A Minibinder Against a Bacterial DinB Family Protein

The starting design was a 69-residue minibinder that laid its N-terminal loop along a strand of a bacterial DinB family protein and rested its first helix beside it. The structures and binding effects described here were all computed, not measured.

Target: MFTSQDLLRYHELAHEGLGRMMEHVLTLPQEKFRQQLEGFAAPSVRAQLCHMLDVEAFWVKAIQGGGLDHDWEHAEDLQKPPELEAYRLEVAAATRRWLESESDEALNSEREVNDNGWFNSGVPAEMLLHLMTHAYHHKGQIAAMCRQLGHPAPMTDMVWIGLQIGEGEERQ

Starting design: MERKRVPMSFLFYLHKYQKLAKRLIDNGGNMSPEELEKLLQRMEKTLEMLEIFEEFMENGGFDSFFDLV

In silico complex, binder last:
């Protein structure tokens, strides 16, 4: 069983790593942020971020009930790194509010998601675990893309977030 | 008949397709050629994902697929 507080801390740590990646992405030339690269189903840094953030936003709304409703064109219309960072902060804030609104028991109980008679069910805590591993799957692809673009990303692993390696000493 | 269990990823792409199709119906006549082409490409990719999940459902089920590898 996962407590709301454990999931809030996990989500916070995961987004700190995503935030460090976004600090790097903010330094990319605009054309490289959108550049299409072979070998990726989401073929640009922009496309990776749009997909990653839409997945979190959609499922956090879906698991709360009240019907499925997501603005797919909002994220796909964002063209610049600062706009994607603002979206990330919005999505993260919505997830935090959800986790704060749920009891520990509710987060660990199977819940149905339904859209017009099409349905499935899952455990909300396990869905959150998936959302962050999914995000980090795409963060890894973003790191690979940044290297291919000639702008290698710094270390953004969750484990090292609290281990500051001398400020200003990271040079790549 | 009225309710069908589907993969979670199917729900994701079904909702996406429905919203994109509604956008086309409501606003397609007022879009620039460039905007329309982008919308149609997004719809085509989403439909490809739905067809993959439909095929797996017909062939004995598909419990989860959350990533576009």
């Amino acid at each position: 069983m996962f407590t709301s507080q454990d999931l809030l801390r996990y989500h916070e740590l995961a987004h700190e790593g995503l935030g460090r990646m976004m600090e790097h992405v903010l330094t990319l030339p605009q054309e490289k942020f959108r550049q299409q690269l072979e070998g990726f189903a989401a073929p640009s840094v922009r496309a990776q971020l749009c997909h990653m953030l839409d997945v979190e936003a959609f499922w956090v709304k879906a698991i709360q009930g009240g019907g499925l409703d997501h603005d797919w064109e909002h994220a796909e219309d964002l063209q610049k790194p600062p706009e994607l960072e603002a979206y990330r902060l919005e999505v993260a804030a919505a997830t935090r509010r959800w986790l704060e609104s749920e009891s520990d028991e509710a987060l660990n109980s199977e819940r149905e998601v339904n859209d017009n008679g099409w349905f499935n069910s899952g455990v909300p805590a396990e869905m959150l675990l998936h959302l962050m591993t999914h995000a980090y799957h795409h963060k890894g692809q973003i790191a690979a893309m940044c290297r291919q673009l000639g702008h290698p990303a710094p270390m953004t692993d969750m484990v090292w977030i609290g281990l500051q390696i001398g400020e200003g000493e990271e040079r790549q | 008949m009225e309710r069908k269990r589907v993969p979670m990823s199917f729900l994701f792409y079904l909702h996406k397709y429905q919203k994109l199709a509604k956008r086309l119906i409501d606003n397609g006549g007022n879009m620039s050629p460039e905007e329309l082409e982008k919308l149609l490409q997004r719809m085509e990719k989403t439909l490809e994902m739905l067809e993959i999940f439909e095929e797996f459902m017909e062939n004995g089920g598909f419990d989860s697929f959350f990533d576009l590898v």

The binder's Lys4 and Val6 paired their backbones with the target's Gly117–Phe119 stretch. On the binder's first helix, Met8, Leu11, Phe12 and His15 met a largely aromatic target surface that included Phe58, Trp59, Trp72 and Trp118. This design was the first parent sequence, the best so far, from which each variant was made and against which it was judged.

The first variant changed Arg3 to Tyr, His15 to Tyr, Lys16 to Asn and Phe66 to Gln, and predicted affinity decreased sharply. No reliable binding mode emerged. Arg3 and Lys16 had formed salt bridges with the target's Glu112 and Glu76, which neutral replacements could not supply, though any of the substitutions might have been responsible.

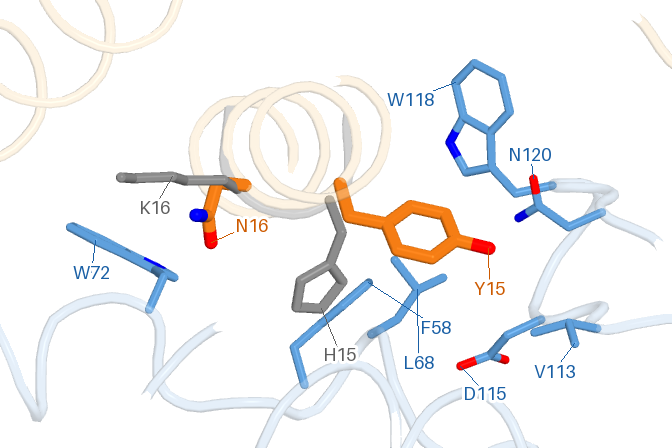
His15 to Tyr and Lys16 to Asn near the target's Phe58, Leu68 and Trp72, with old side chains gray, new ones orange and target residues blue. Here and below, any dashes link polar atoms that lie close in one sampled model; the description keeps to bonds found in a majority of the models.

Next came Gln18 to Lys, Arg42 to Ala, Leu68 to Ile and Val69 to Ile, a set favored by the calculation. Val69 had only grazed the target's Ala41, whereas the longer Ile69 lay against its His51 and His138. The other new residues made no lasting contact, and Arg42's salt bridges to the target's Glu76 and Asp77 were gone. Extra nonpolar contact may have helped, but no substitution was tested alone. This became the parent sequence.

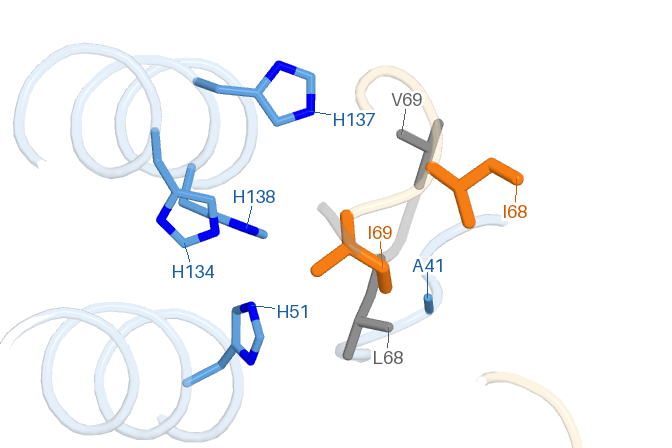
Val69 to Ile and Leu68 to Ile, with the target's Ala41, His51 and His138.

With Lys4 to Leu, Arg5 to Met, Val6 to Leu and Met8 to Leu, the binder was predicted to bind much worse. Its placement became uncertain. Arg5 had hydrogen-bonded to the target's Ser121, a role Met fills poorly. Val6 had suited an extended backbone, and flexible Met8 had fitted against the target's Phe58 and Trp59, so leucines may have disturbed either fit.

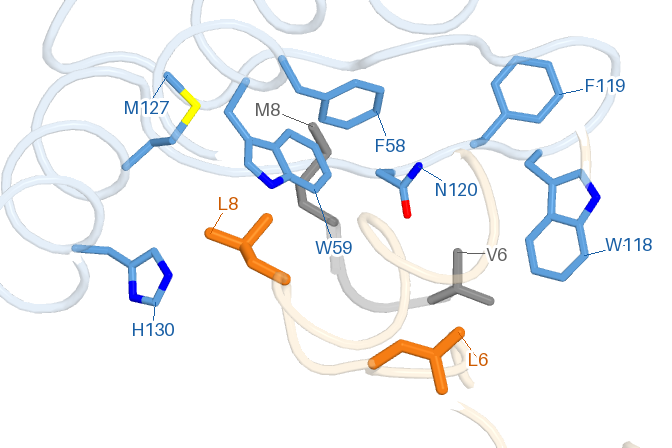
Met8 to Leu and Val6 to Leu, with the target's Phe58, Trp59, Trp118 and Phe119.

A variant combining His15 to Phe with Phe53 to Ile was superior by the score. His15 had touched the target's Leu68 and Trp72 and hydrogen-bonded to Asp115. Phe15 gave up that bond and the Trp72 contact but reached Phe58, Gly67 and Val113, a patch plausibly better suited to a nonpolar ring. The binder shifted, bringing its Leu11 onto the target's Trp59 and Val113. Position 53 had no stable target contact either way, although an indirect contribution remained possible. Both substitutions passed into the parent sequence.

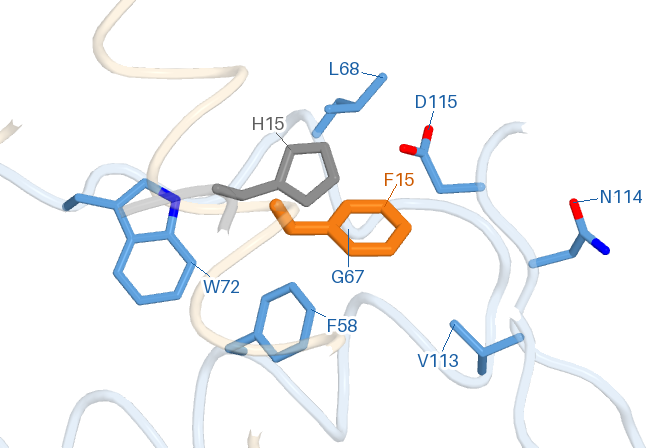
His15 to Phe among the target's Phe58, Gly67, Leu68, Val113 and Asp115.

Phe12 to His together with Lys16 to Trp was strongly disfavored by the calculation. Phe12 had spanned the target's His51, Asp54, Val55, Phe58 and Trp72, and the smaller, more polar His lost His51 and Trp72. Position 16 also left Trp72, moving to the target's His74. The binder's Leu11 slipped off Trp59 and Phe119, suggesting that the disturbance had spread along the helix.

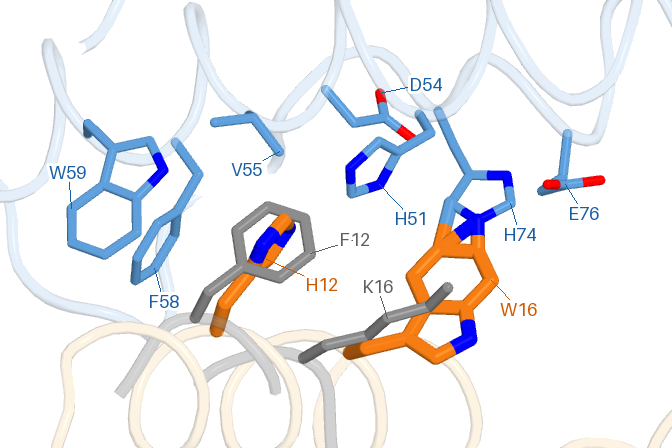
Phe12 to His and Lys16 to Trp, with the target's Asp54, Val55, Phe58 and His74.

Changing Leu11 to Phe and Tyr13 to Leu brought a large decrease in predicted affinity. The complex could not be modelled with confidence. Tyr13 had hardly reached the target, while Leu11 had nestled among its Trp59, Val113, Trp118, Phe119 and Asn120. A rigid ring may not have fitted that space.

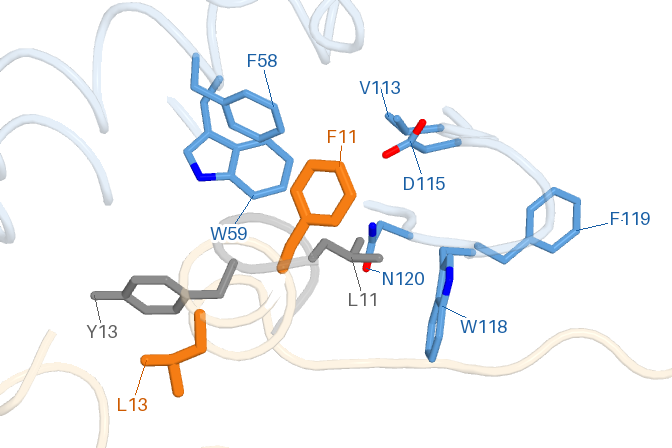
Leu11 to Phe and Tyr13 to Leu, with the target's Trp59, Val113 and Trp118.

The variant carrying Arg3 to Pro, Arg5 to Phe, Leu11 to Tyr and Leu14 to Val was far inferior by the score. It had no dependable pose. The arginines had provided a salt bridge to the target's Glu112 and hydrogen bonds to Asn120 and Ser121, which the new side chains could not reproduce. Tyr11 might also have crowded Leu11's niche.

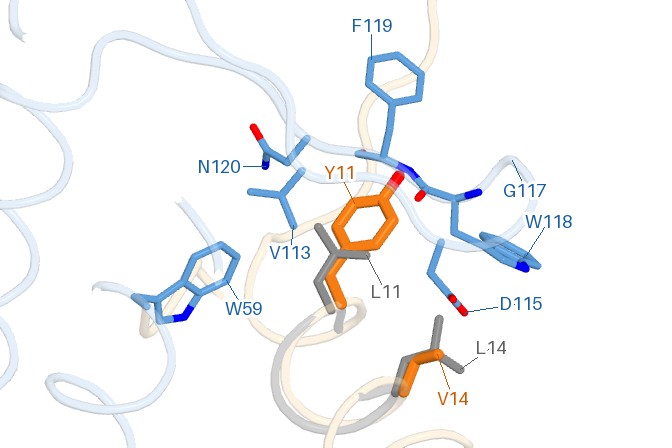
Leu11 to Tyr and Leu14 to Val, laid onto the parent sequence's pose, with the target's Trp59, Asp115 and Trp118.

Val6 to Ser, Leu11 to Val, Leu14 to Glu and Lys18 to Met were then combined, and the result was predicted to bind far worse. Its position was unresolved. Val6, Leu11 and Leu14 had all leaned on the target's Trp118, and smaller or polar replacements would cover that ring less well. Lys18 had by now formed a salt bridge with the target's Asp115, which Met could not keep and which Glu14 might repel.

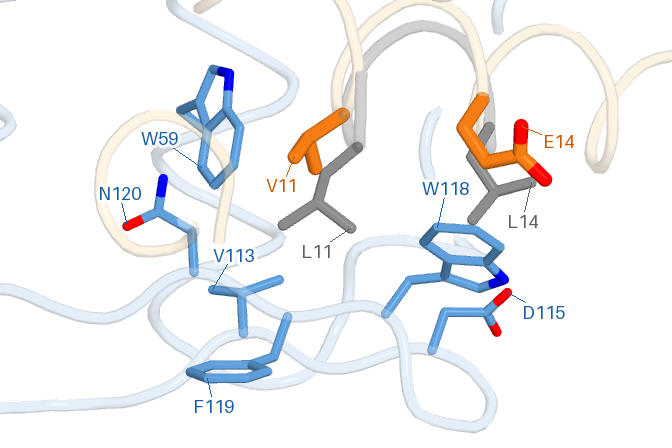
Leu11 to Val and Leu14 to Glu, laid onto the parent sequence's pose, with the target's Val113, Asp115 and Trp118.

For Arg5 to Val, Met8 to Gln, Lys16 to Arg and Leu20 to Ile, predicted affinity decreased steeply. The calculation found no convincing arrangement. Met8 had lain against the target's Trp59 and His130, where a polar amide might be costly to bury, and Val5 could not make Arg5's side-chain hydrogen bonds.

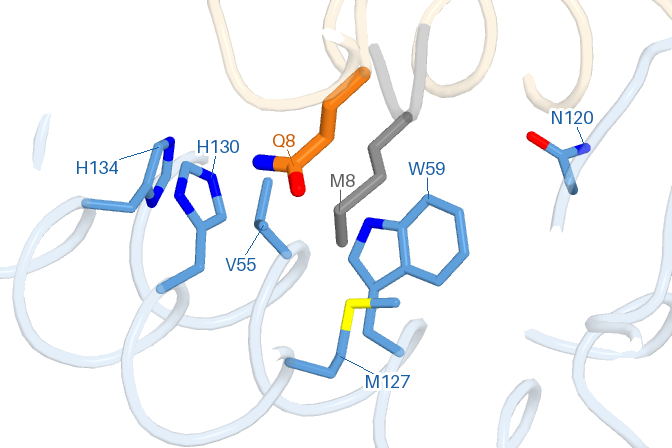
Met8 to Gln, with the target's Trp59, Met127 and His130.

Lys4 to Arg with Lys19 to Ser left predicted affinity about the same. Arg4 kept the backbone bonds to the target's Gly117 and Phe119 and the contact with Trp118. Ser19 lost touch with the target's Trp72 but still hydrogen-bonded to its Leu68 backbone. Those preserved bonds may explain the tolerance. The parent sequence was retained.

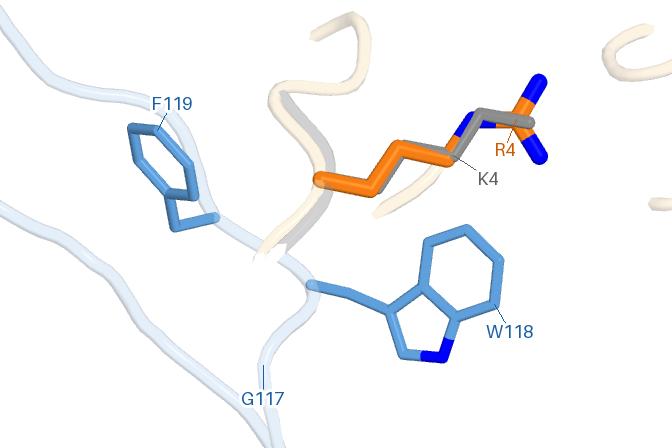
Lys4 to Arg beside the target's Gly117, Trp118 and Phe119.

The calculation heavily disfavored Met8 to Leu paired with Leu11 to Trp. No trustworthy complex resulted. Both original residues had touched the target's Trp59, and a branched side chain next to a bulky indole may have spoiled that fit. Since smaller Val11 had also appeared in a poor variant, shape seemed to matter at position 11, beyond size alone.

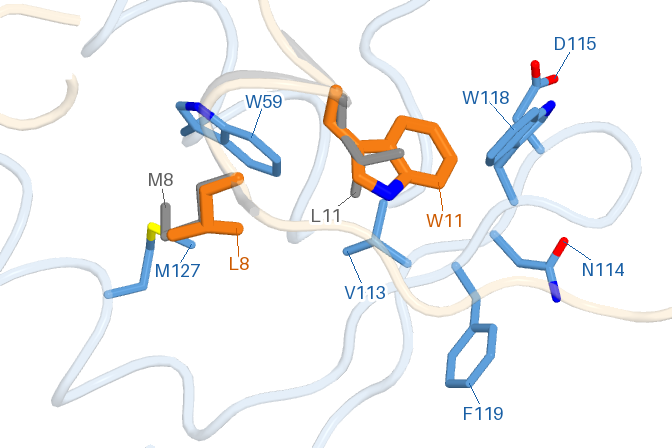
Leu11 to Trp and Met8 to Leu, with the target's Trp59, Val113 and Trp118.

A variant with Leu20 to Tyr and Leu39 to Asp was inferior by the score. Position 20 traded contact with the target's Glu73 for Trp72. Leu39 had made no persistent target contact, but Asp39 brought a negative charge close to Glu73, a likely source of repulsion.

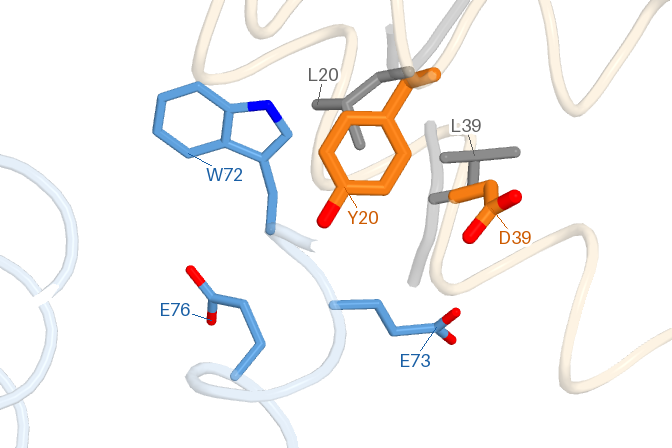
Leu20 to Tyr and Leu39 to Asp, with the target's Trp72, Glu73 and Glu76.

Phe15 to Leu and Lys16 to Val gave a binder predicted to bind much worse. Leu15 kept the target's Phe58 and Leu68 and gained Trp72, but lost Gly67, Val113 and Asp115. Val16 still touched Trp72. The binder shifted and its Leu11 left the target's Trp59 and Phe119, so the broad Phe15 ring may have helped seat the helix.

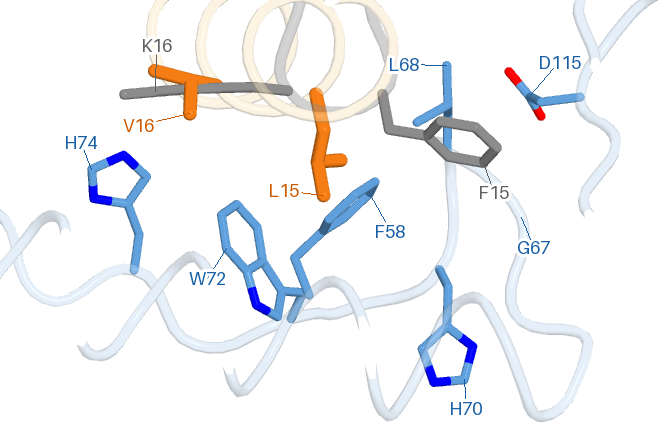
Phe15 to Leu and Lys16 to Val, with the target's Phe58, Gly67, Leu68 and Trp72.

After Phe12 to Leu, Lys16 to Gln, Lys18 to Ser and Arg23 to Leu, predicted affinity decreased greatly. The binding geometry was left in doubt. The variant removed the ring that had met the target's Phe58 and Trp72, along with the charges paired with its Asp115 and Glu73, and either loss could have mattered.

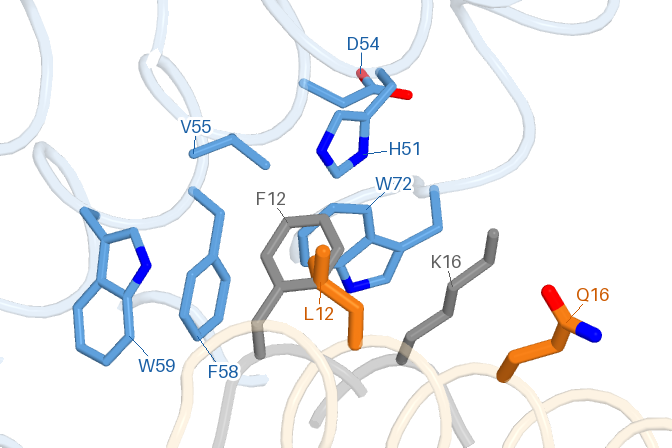
Phe12 to Leu and Lys16 to Gln, with the target's Val55, Phe58 and Trp72.

Arg5 to Lys, Phe10 to Trp, Leu39 to Met and Ile69 to Tyr were together disfavored by the calculation. Lys5 touched the target's Phe119 and Asn120 but lost Arg5's hydrogen bonds to Asn120 and Ser121, perhaps for lack of the guanidinium group. Trp10 stayed on the target's Trp118, while Met39 and Tyr69 made only glancing contacts, as had Ile69 in the parent sequence.

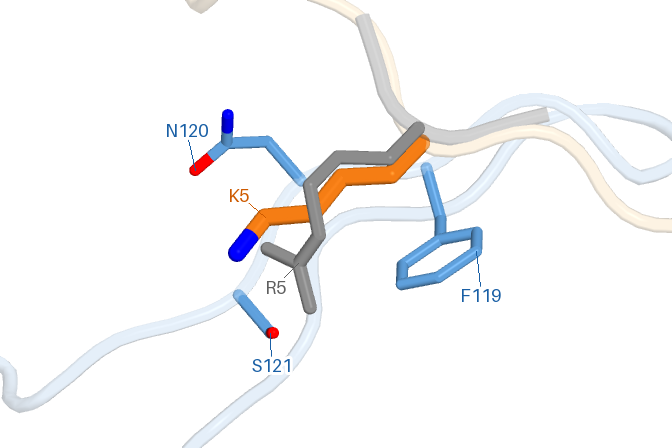
Arg5 to Lys beside the target's Phe119, Asn120 and Ser121.

The best design overall was the parent sequence carrying Phe15, Lys18, Ala42, Ile53, Ile68 and Ile69. It was far superior to the start by the score, and its interface was modelled with confidence.

Final design: MERKRVPMSFLFYLFKYKKLAKRLIDNGGNMSPEELEKLLQAMEKTLEMLEIIEEFMENGGFDSFFDII

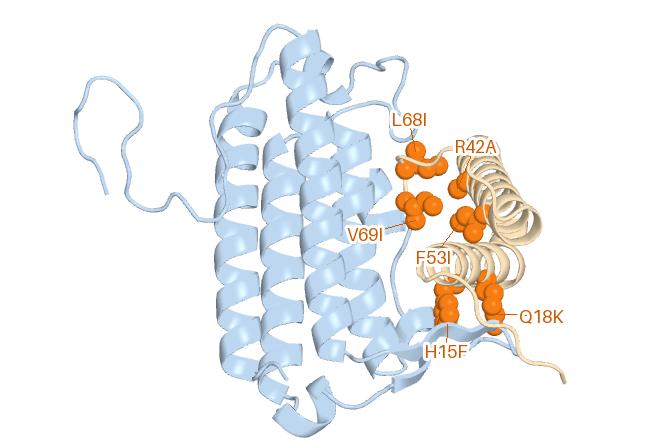
The whole final complex, with the target pale blue, the binder pale orange and side chains that differ from the start as orange spheres.

For this target, the predictions favored an extended binder loop paired with the target's Gly117–Phe119 backbone, with Arg3 reaching Glu112, Arg5 bonding to Asn120 and Ser121, and Val6 against Trp118. On the helix they favored flexible Met8, medium-sized Leu11, nonpolar Leu14, and phenyl rings at 12 and 15 around the target's Phe58. Positive binder residues at 18 and 23 complemented the target's Asp115 and Glu73, while positions 4 and 19 tolerated Arg and Ser.

The predictions disfavored variants with larger or smaller residues at 11, polar residues at 8, 12 or 14, leucine at 8, 12 or 15, any tested replacement of Arg5 or Lys16, or an acid near the target's Glu73. Because substitutions always came in groups, each of these preferences remained an inference.